A minibinder against a bacterial pyridoxamine 5'-phosphate oxidase domain

The target was a bacterial protein containing a pyridoxamine 5'-phosphate oxidase N-terminal domain. Its site combined strand residues, including R28 to L31 and F41 to S43, with the Y46 to V49 stretch, a patch around P13 and a loop running from R94 to F100.

Target sequence: MPKDILEFIQQNPICTFATTETDQPHVRAFLSNIINNKIYFTSSTYKNVGKQILQNPKVELCYLNSDFSKMLRITTTIIVVDDKKIKQDFIDEREYLKDFLADDPSFLLLTLSHSKARFWSLGNNMKESEIKEVLF

Starting binder, 83 residues: GSEESFSADLLETEEDYKVLGKAAKDFLQGDAKEELEELMENFDYDDPESRRALGEFLEGVFNVFKDQVDVKETLRIRRRRRR

Computed backbone of the complex, before any changes:
């Protein structure tokens, strides 16, 4: 993941996370977790968002900084992390998760694949067609 | 099915508040995190107003992030370990 994308997400880790249920879009707030230059999210197979991702893994993320002067949008395909060591290490480092086991079948650890990212900033009047995409 | 809201009524012990207070810190930055830290530092389980203040704060946090956190399951696991 490019350094400027990593830094923006570290400074603004809460995103709007968009999913699709058939042809109905859904959005909610998601906390991003960054480990070894990768973005992770947690959820569960019992949550509507978890069911939506498992049915259609194509999602979009939107990050805003606090004064709304800069925005990062990421279009991506979500993949489920199945590596037990990675899942357990993730769980052990987070207070909201540390009591769970990596092999709990309802626990979803999610990351990005085939990501396309775009920045917008308030101080430039860029047309959408002129915005450069970064692949990662 | 519909996703359940978190209610502070689920908090039965001082440890329940402290467990969820620590978990809520993972979701907060800046002024909101400092407010939670102050509520936890000054928390008095025997004072109903202290319980209400921290409980309402936790309701706000966990209802925003209910797609990433299962509060009932967290409390169930912690209470089971205490037994």
């Amino acid at each position: 993941m490019p350094k400027d994308i990593l830094e923006f997400i570290q400074q603004n880790p809460i995103c709007t996370f968009a999913t699709t249920e058939t042809d109905q879009p859904h959005v909610r707030a998601f906390l991003s977790n960054i480990i070894n230059n990768k973005i992770y999210f947690t959820s569960s197979t019992y949550k509507n968002v978890g069911k939506q991702i498992l049915q259609n893994p194509k999602v979009e993320l939107c990050y805003l900084n606090s004064d709304f002067s800069k925005m990062l949008r990421i279009t991506t395909t979500i993949i489920v992390v199945d590596d037990k060591k990675i899942k357990q290490d993730f769980i052990d480092e987070r207070e909201y998760l540390k009591d769970f086991l990596a092999d709990d079948p309802s626990f979803l650890l999610l990351t990005l694949s085939h990501s396309k990212a775009r920045f917008w900033s308030l101080g430039n009047n860029m047309k959408e067609s002129e915005i450069k995409e970064v692949l990662f | 099915g519909s996703e359940e809201s978190f209610s502070a009524d689920l908090l039965e012990t001082e440890e329940d508040y402290k467990v969820l207070g620590k978990a809520a810190k993972d979701f907060l930055q800046g002024d909101a995190k400092e407010e939670l830290e102050e509520l936890m530092e000054n928390f008095d389980y025997d004072d109903p107003e202290s319980r209400r203040a921290l409980g309402e704060f936790l309701e706000g946090v966990f209802n925003v992030f209910k797609d990433q956190v299962d509060v009932k399951e967290t409390l169930r696991i912690r209470r089971r370990r205490r037994r």

The binder met this site mainly through its first and fourth helices and the loop preceding the fourth. All structures were modeled and all binding outcomes predicted from them, with nothing measured. Each design carried one mutation and was compared with the reference, the best design up to that point.

The first design made K22->R in the binder's first helix, where the lysine lay against target E95. The mutation was predicted to be harmless, with no real gain, and was not kept. Arginine added a salt bridge to E95, but such pairs often yield little where water competes for both charges.

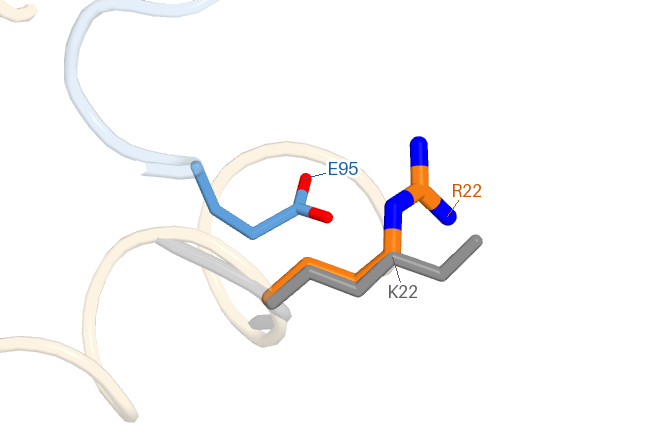
K22->R beside target E95, with the old side chain in gray, the new in orange and the target in blue. Each close-up shows one of several predicted models, with close polar atoms joined by dashes; some don't hold up in repeat predictions, and the text doesn't count them.

D67->M replaced a binder loop aspartate that touched target R28, F30 and V49, formed a salt bridge with R28 and hydrogen-bonded through its backbone to S43. The predicted effect was negative. Methionine preserved the packing and the backbone bond, so the missing charge pair was the likely cost.

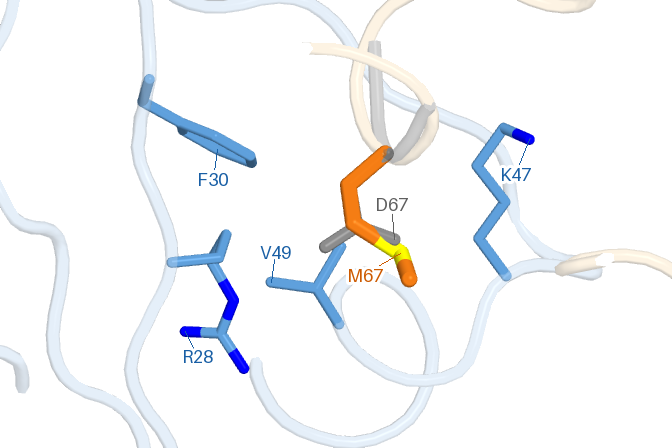
D67->M with target R28, F30, K47 and V49.

Next door, Q68->F changed a glutamine that rested on target F30 and L31 and hydrogen-bonded to the L31 backbone. This was expected to reduce affinity sharply. No reliable binding arrangement emerged, perhaps because a rigid ring could neither fit the space nor satisfy the backbone's polar groups.

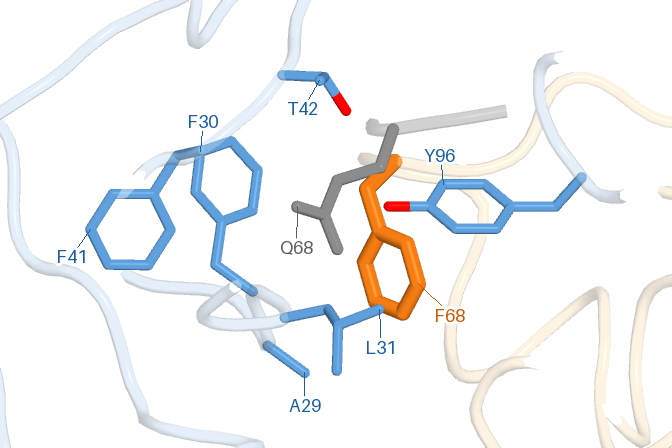
Q68->F with target A29 to L31, F41, T42 and Y96.

Near the binder's N terminus, E3->N altered a glutamate that touched target N48 and bonded to its backbone. The predicted effect was neutral, and the reference stood. Asparagine only grazed N48, suggesting that the original bond contributed little.

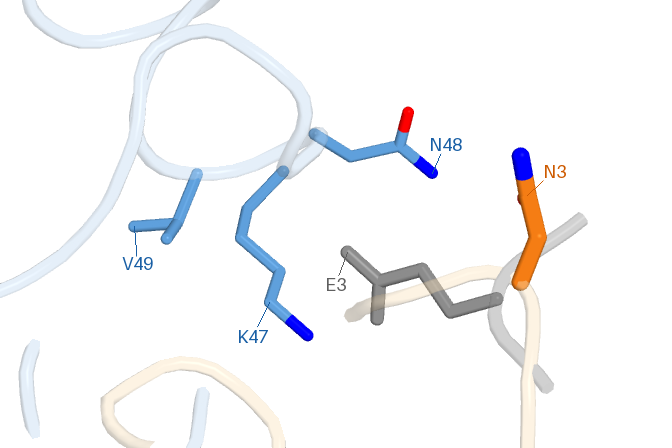
E3->N near target K47, N48 and V49.

A23->R lengthened a first-helix residue that sat against target Y96. It was predicted to diminish binding. Arginine still reached Y96, and binder K22 paired with target E95, but binder E73 lost target F100. The long side chain may have disturbed the seating of the helices.

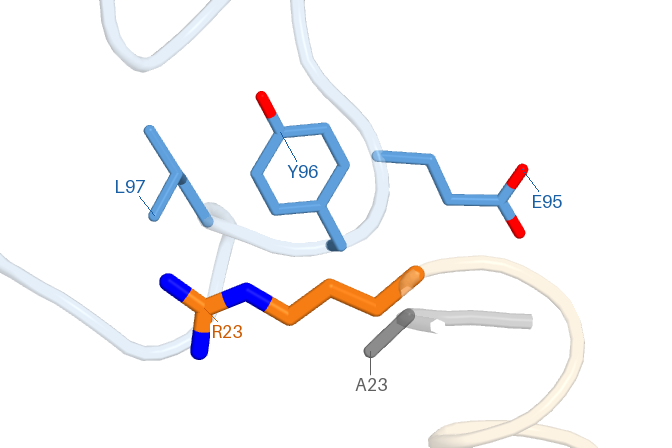
A23->R beside target E95, Y96 and L97.

G21->V changed a first-helix glycine that had no stable contact with the target. The mutation was predicted to be helpful, and this design became the reference. Valine made no lasting contact either, but binder Q68 gained a hydrogen bond to the backbone of target T42. Replacing flexible glycine may have steadied the binder's fold, an indirect effect.

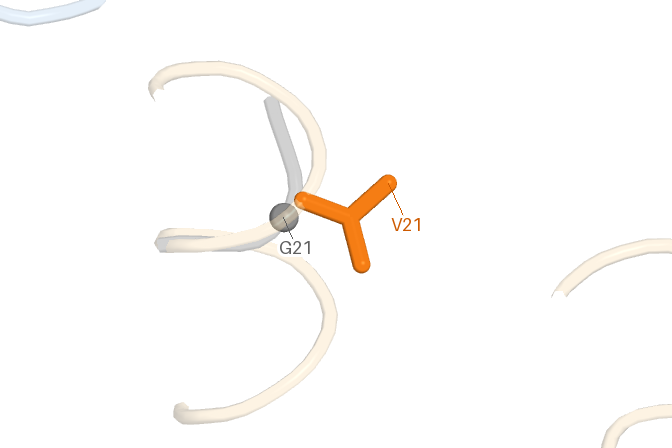
G21->V, with no target residue close enough to be drawn.

With V21 in place, A23->R again replaced the alanine facing target Y96. The predicted effect was strongly negative. This time the model found no dependable placement for the binder, consistent with limited room at position 23.

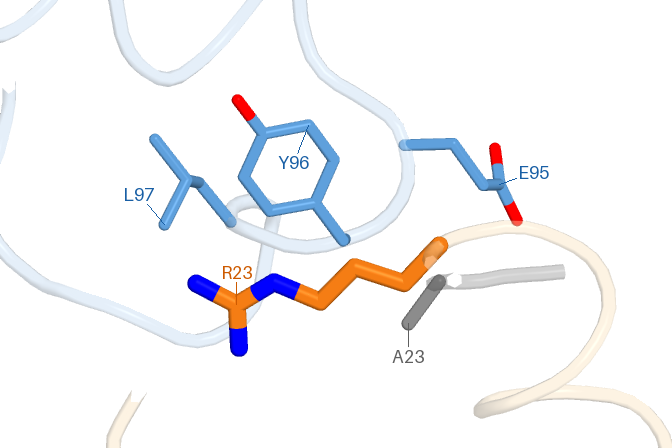
A23->R in the V21 background, with target E95, Y96 and L97.

K66->N changed a binder loop residue whose backbone hydrogen-bonded to target K47. It was expected to reduce affinity. That bond survived, but binder Q68 bonded to target T42 through its backbone instead of its side chain, and binder E3 and I77 lost packing against N48 and F100. A shift in the loop's shape was a possible cause.

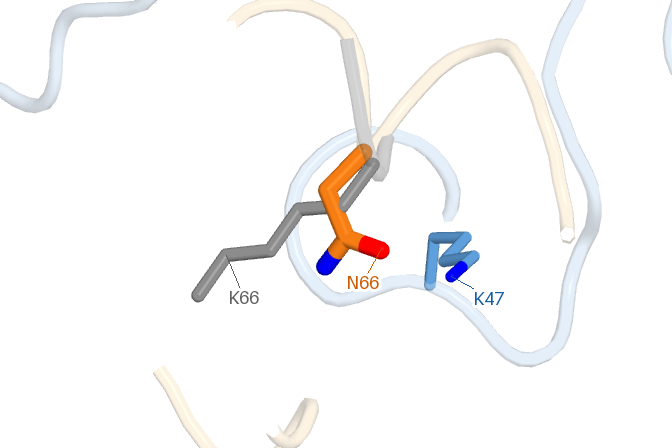
K66->N beside target K47.

In the same loop, V69->W enlarged a valine that only brushed target K47 and Y96. The mutation was predicted to be harmful. Tryptophan did settle against Y96, but binder F65 lost target A29 and Q68 lost its bond to T42. The new contact apparently came at the expense of the loop's fit.

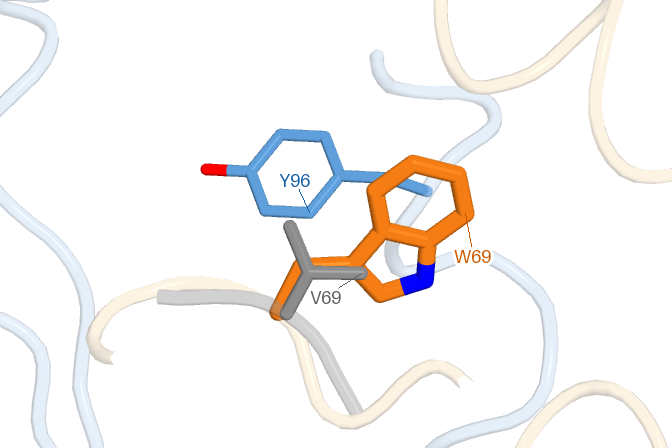
V69->W beside target Y96.

A23->V offered another replacement for the alanine against target Y96. It was predicted to boost binding and joined V21 in the reference. Valine touched both E95 and Y96, and binder R78 gained a salt bridge and a hydrogen bond to E95, although binder D26 slipped off target R94. A compact branched side chain probably filled the space without crowding it.

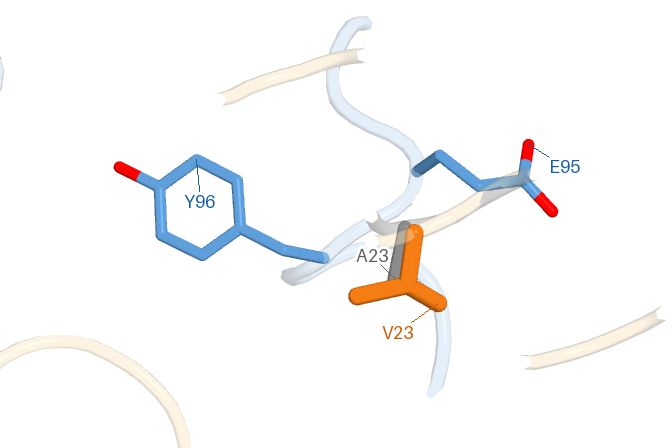
A23->V with target E95 and Y96.

In the fourth helix, T74->I replaced a threonine in marginal contact with target Y96, D99 and F100. The predicted effect was positive, and I74 was carried forward. Isoleucine nestled against both Y96 and F100. Exchanging a hydroxyl for a larger hydrocarbon group likely suited these aromatic rings.

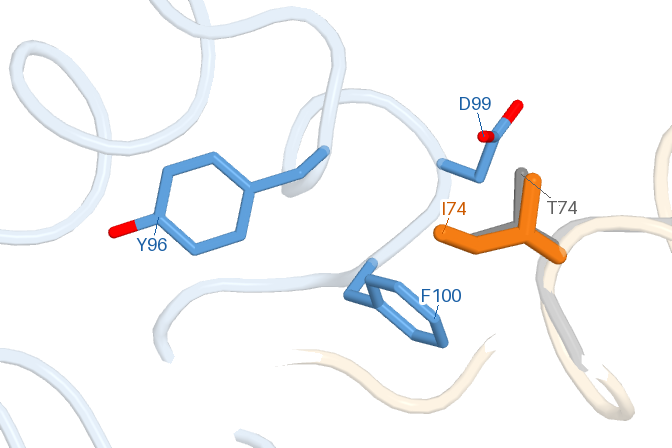
T74->I among target Y96, D99 and F100.

E3->L removed the glutamate that touched and hydrogen-bonded to target N48. This was expected to reduce affinity. Leucine found no steady partner, and binder E73, I74 and I77 all lost target F100. Since asparagine had given up the N48 bond harmlessly, polarity may have mattered more than that bond, though the distant losses had no evident explanation.

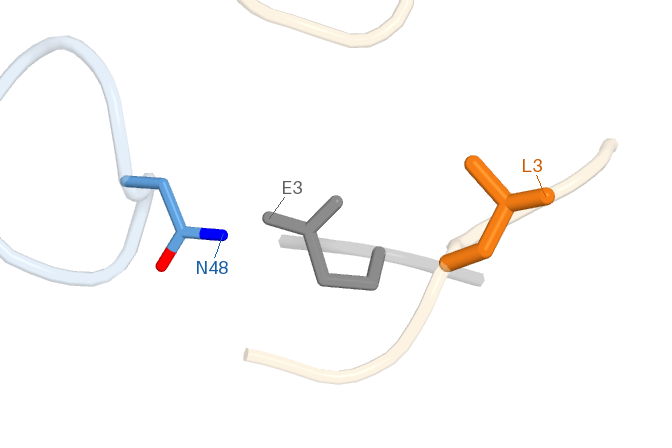
E3->L near target N48.

V23->Y put an aromatic ring where valine touched target E95 and Y96. The mutation was predicted to be very harmful. Tyrosine kept Y96 and hydrogen-bonded to D99, and binder D70 and R81 found new bonds. However, binder D26 lost its packing on E95, I74 lost Y96, and Q68 lost T42. Like arginine, tyrosine seemed too large here.

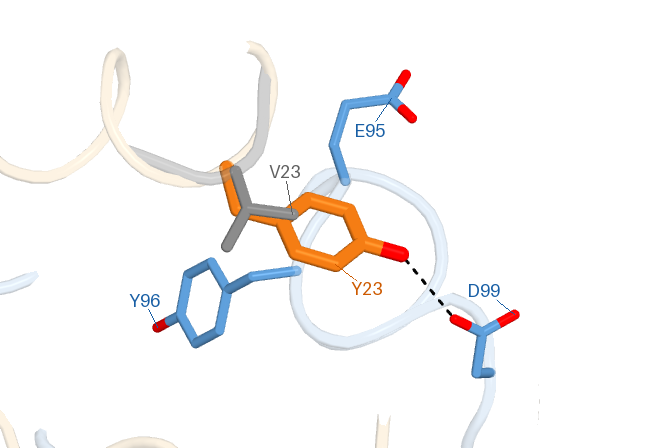
V23->Y with target E95, Y96 and D99.

Q68->N shortened the glutamine that lay on target F30 and L31 and now bonded to the backbones of L31 and T42. It was predicted to diminish binding greatly. Asparagine bonded to the backbones of A29 and L31 but missed T42 and no longer packed against L31, while binder D67 lost S43 and V49. Together with the phenylalanine result, this suggested a need for both glutamine's amide and its reach.

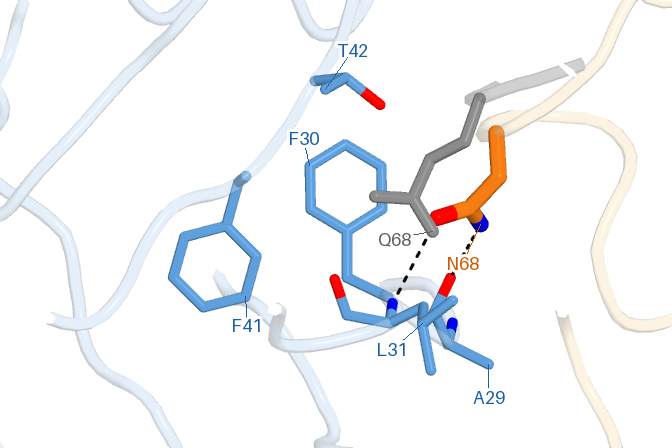
Q68->N with target A29 to L31, F41 and T42.

E3->D shortened the glutamate contacting target N48. The predicted effect was negligible, and glutamate stayed. Aspartate touched N48 and bonded to both its side chain and backbone, again suggesting that the exact polar contact mattered little.

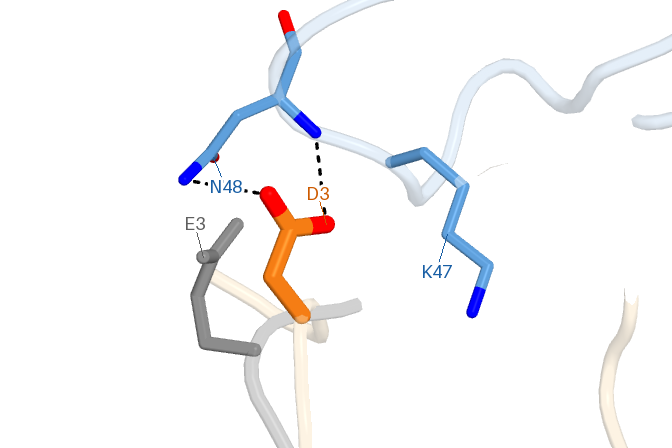
E3->D near target K47 and N48.

Q29->D changed a binder loop glutamine that leaned on target P13. It was predicted to be harmless but no improvement, and was not retained. Aspartate made no persistent contact, while binder D26 regained target R94. The P13 contact appeared dispensable.

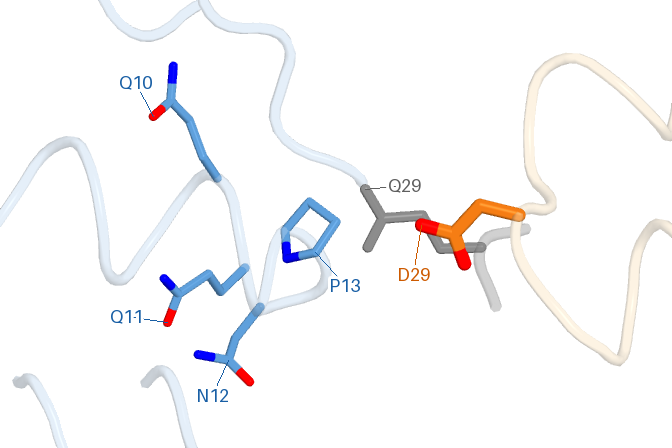
Q29->D near target Q10, Q11, N12 and P13.

D26->V replaced a first-helix aspartate that lay against target E95 and Y96 and hydrogen-bonded to both their backbones. A large reduction in affinity was expected. Valine retained only the packing against Y96, and binder Q68 lost its T42 bond. The carboxylate had probably anchored the target loop through its backbone NH groups, which valine's side chain could not do.

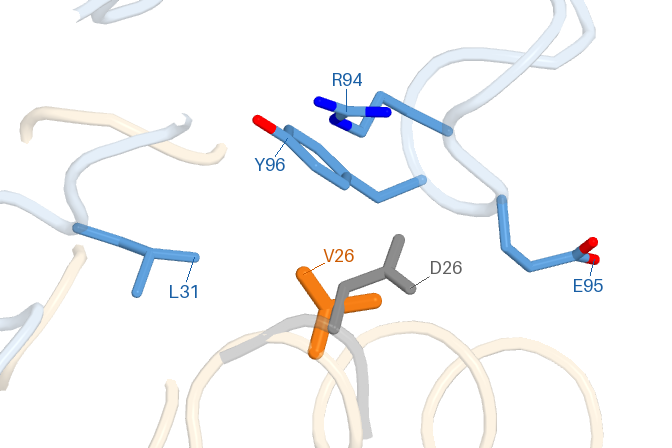
D26->V with target L31, R94, E95 and Y96.

F27->V shrank the neighboring phenylalanine, which spanned target L31 and Y96. The predicted effect was strongly negative. Valine still touched both, but binder D26 lost its bond to Y96 and D67 its packing against R28. The smaller side chain likely buried less surface and gave the surrounding polar contacts less support.

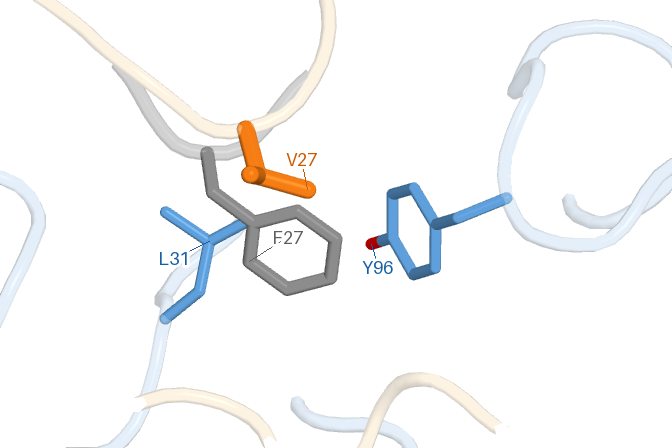
F27->V with target L31 and Y96.

The best design overall combined G21->V, A23->V and T74->I. It was predicted to bind far better than the starting binder, with a confidently modeled interface.

Final binder: GSEESFSADLLETEEDYKVLVKVAKDFLQGDAKEELEELMENFDYDDPESRRALGEFLEGVFNVFKDQVDVKEILRIRRRRRR

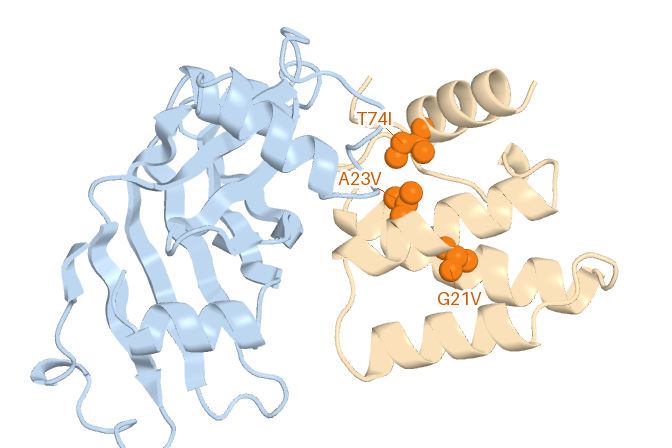
The final complex, with the target in pale blue, the binder in pale orange and the mutated side chains as orange spheres.

The predictions favored a binder that fitted nonpolar side chains closely around target L31, Y96 and F100: a large aromatic at binder position 27, a compact valine at 23 and an isoleucine at 74. Precise polar groups complemented this packing, with binder D26 holding the backbone of target E95 and Y96, Q68 reaching the backbone of L31 and T42, and D67 pairing with R28. Binder R78 and R81 also formed salt bridges with target D99, but were never varied. Away from the contact surface, valine was preferred to glycine at binder position 21.

The predictions disfavored bulky residues at binder positions 23, 68 and 69, shorter ones at 27 and 68, nonpolar replacements at 3, 26 and 67, and asparagine at 66. Position 3 accepted each polar residue tried, and the mutations at 22 and 29 made little difference. An added contact tended to help the modeled binding only when it left the existing packing and backbone hydrogen bonds largely intact.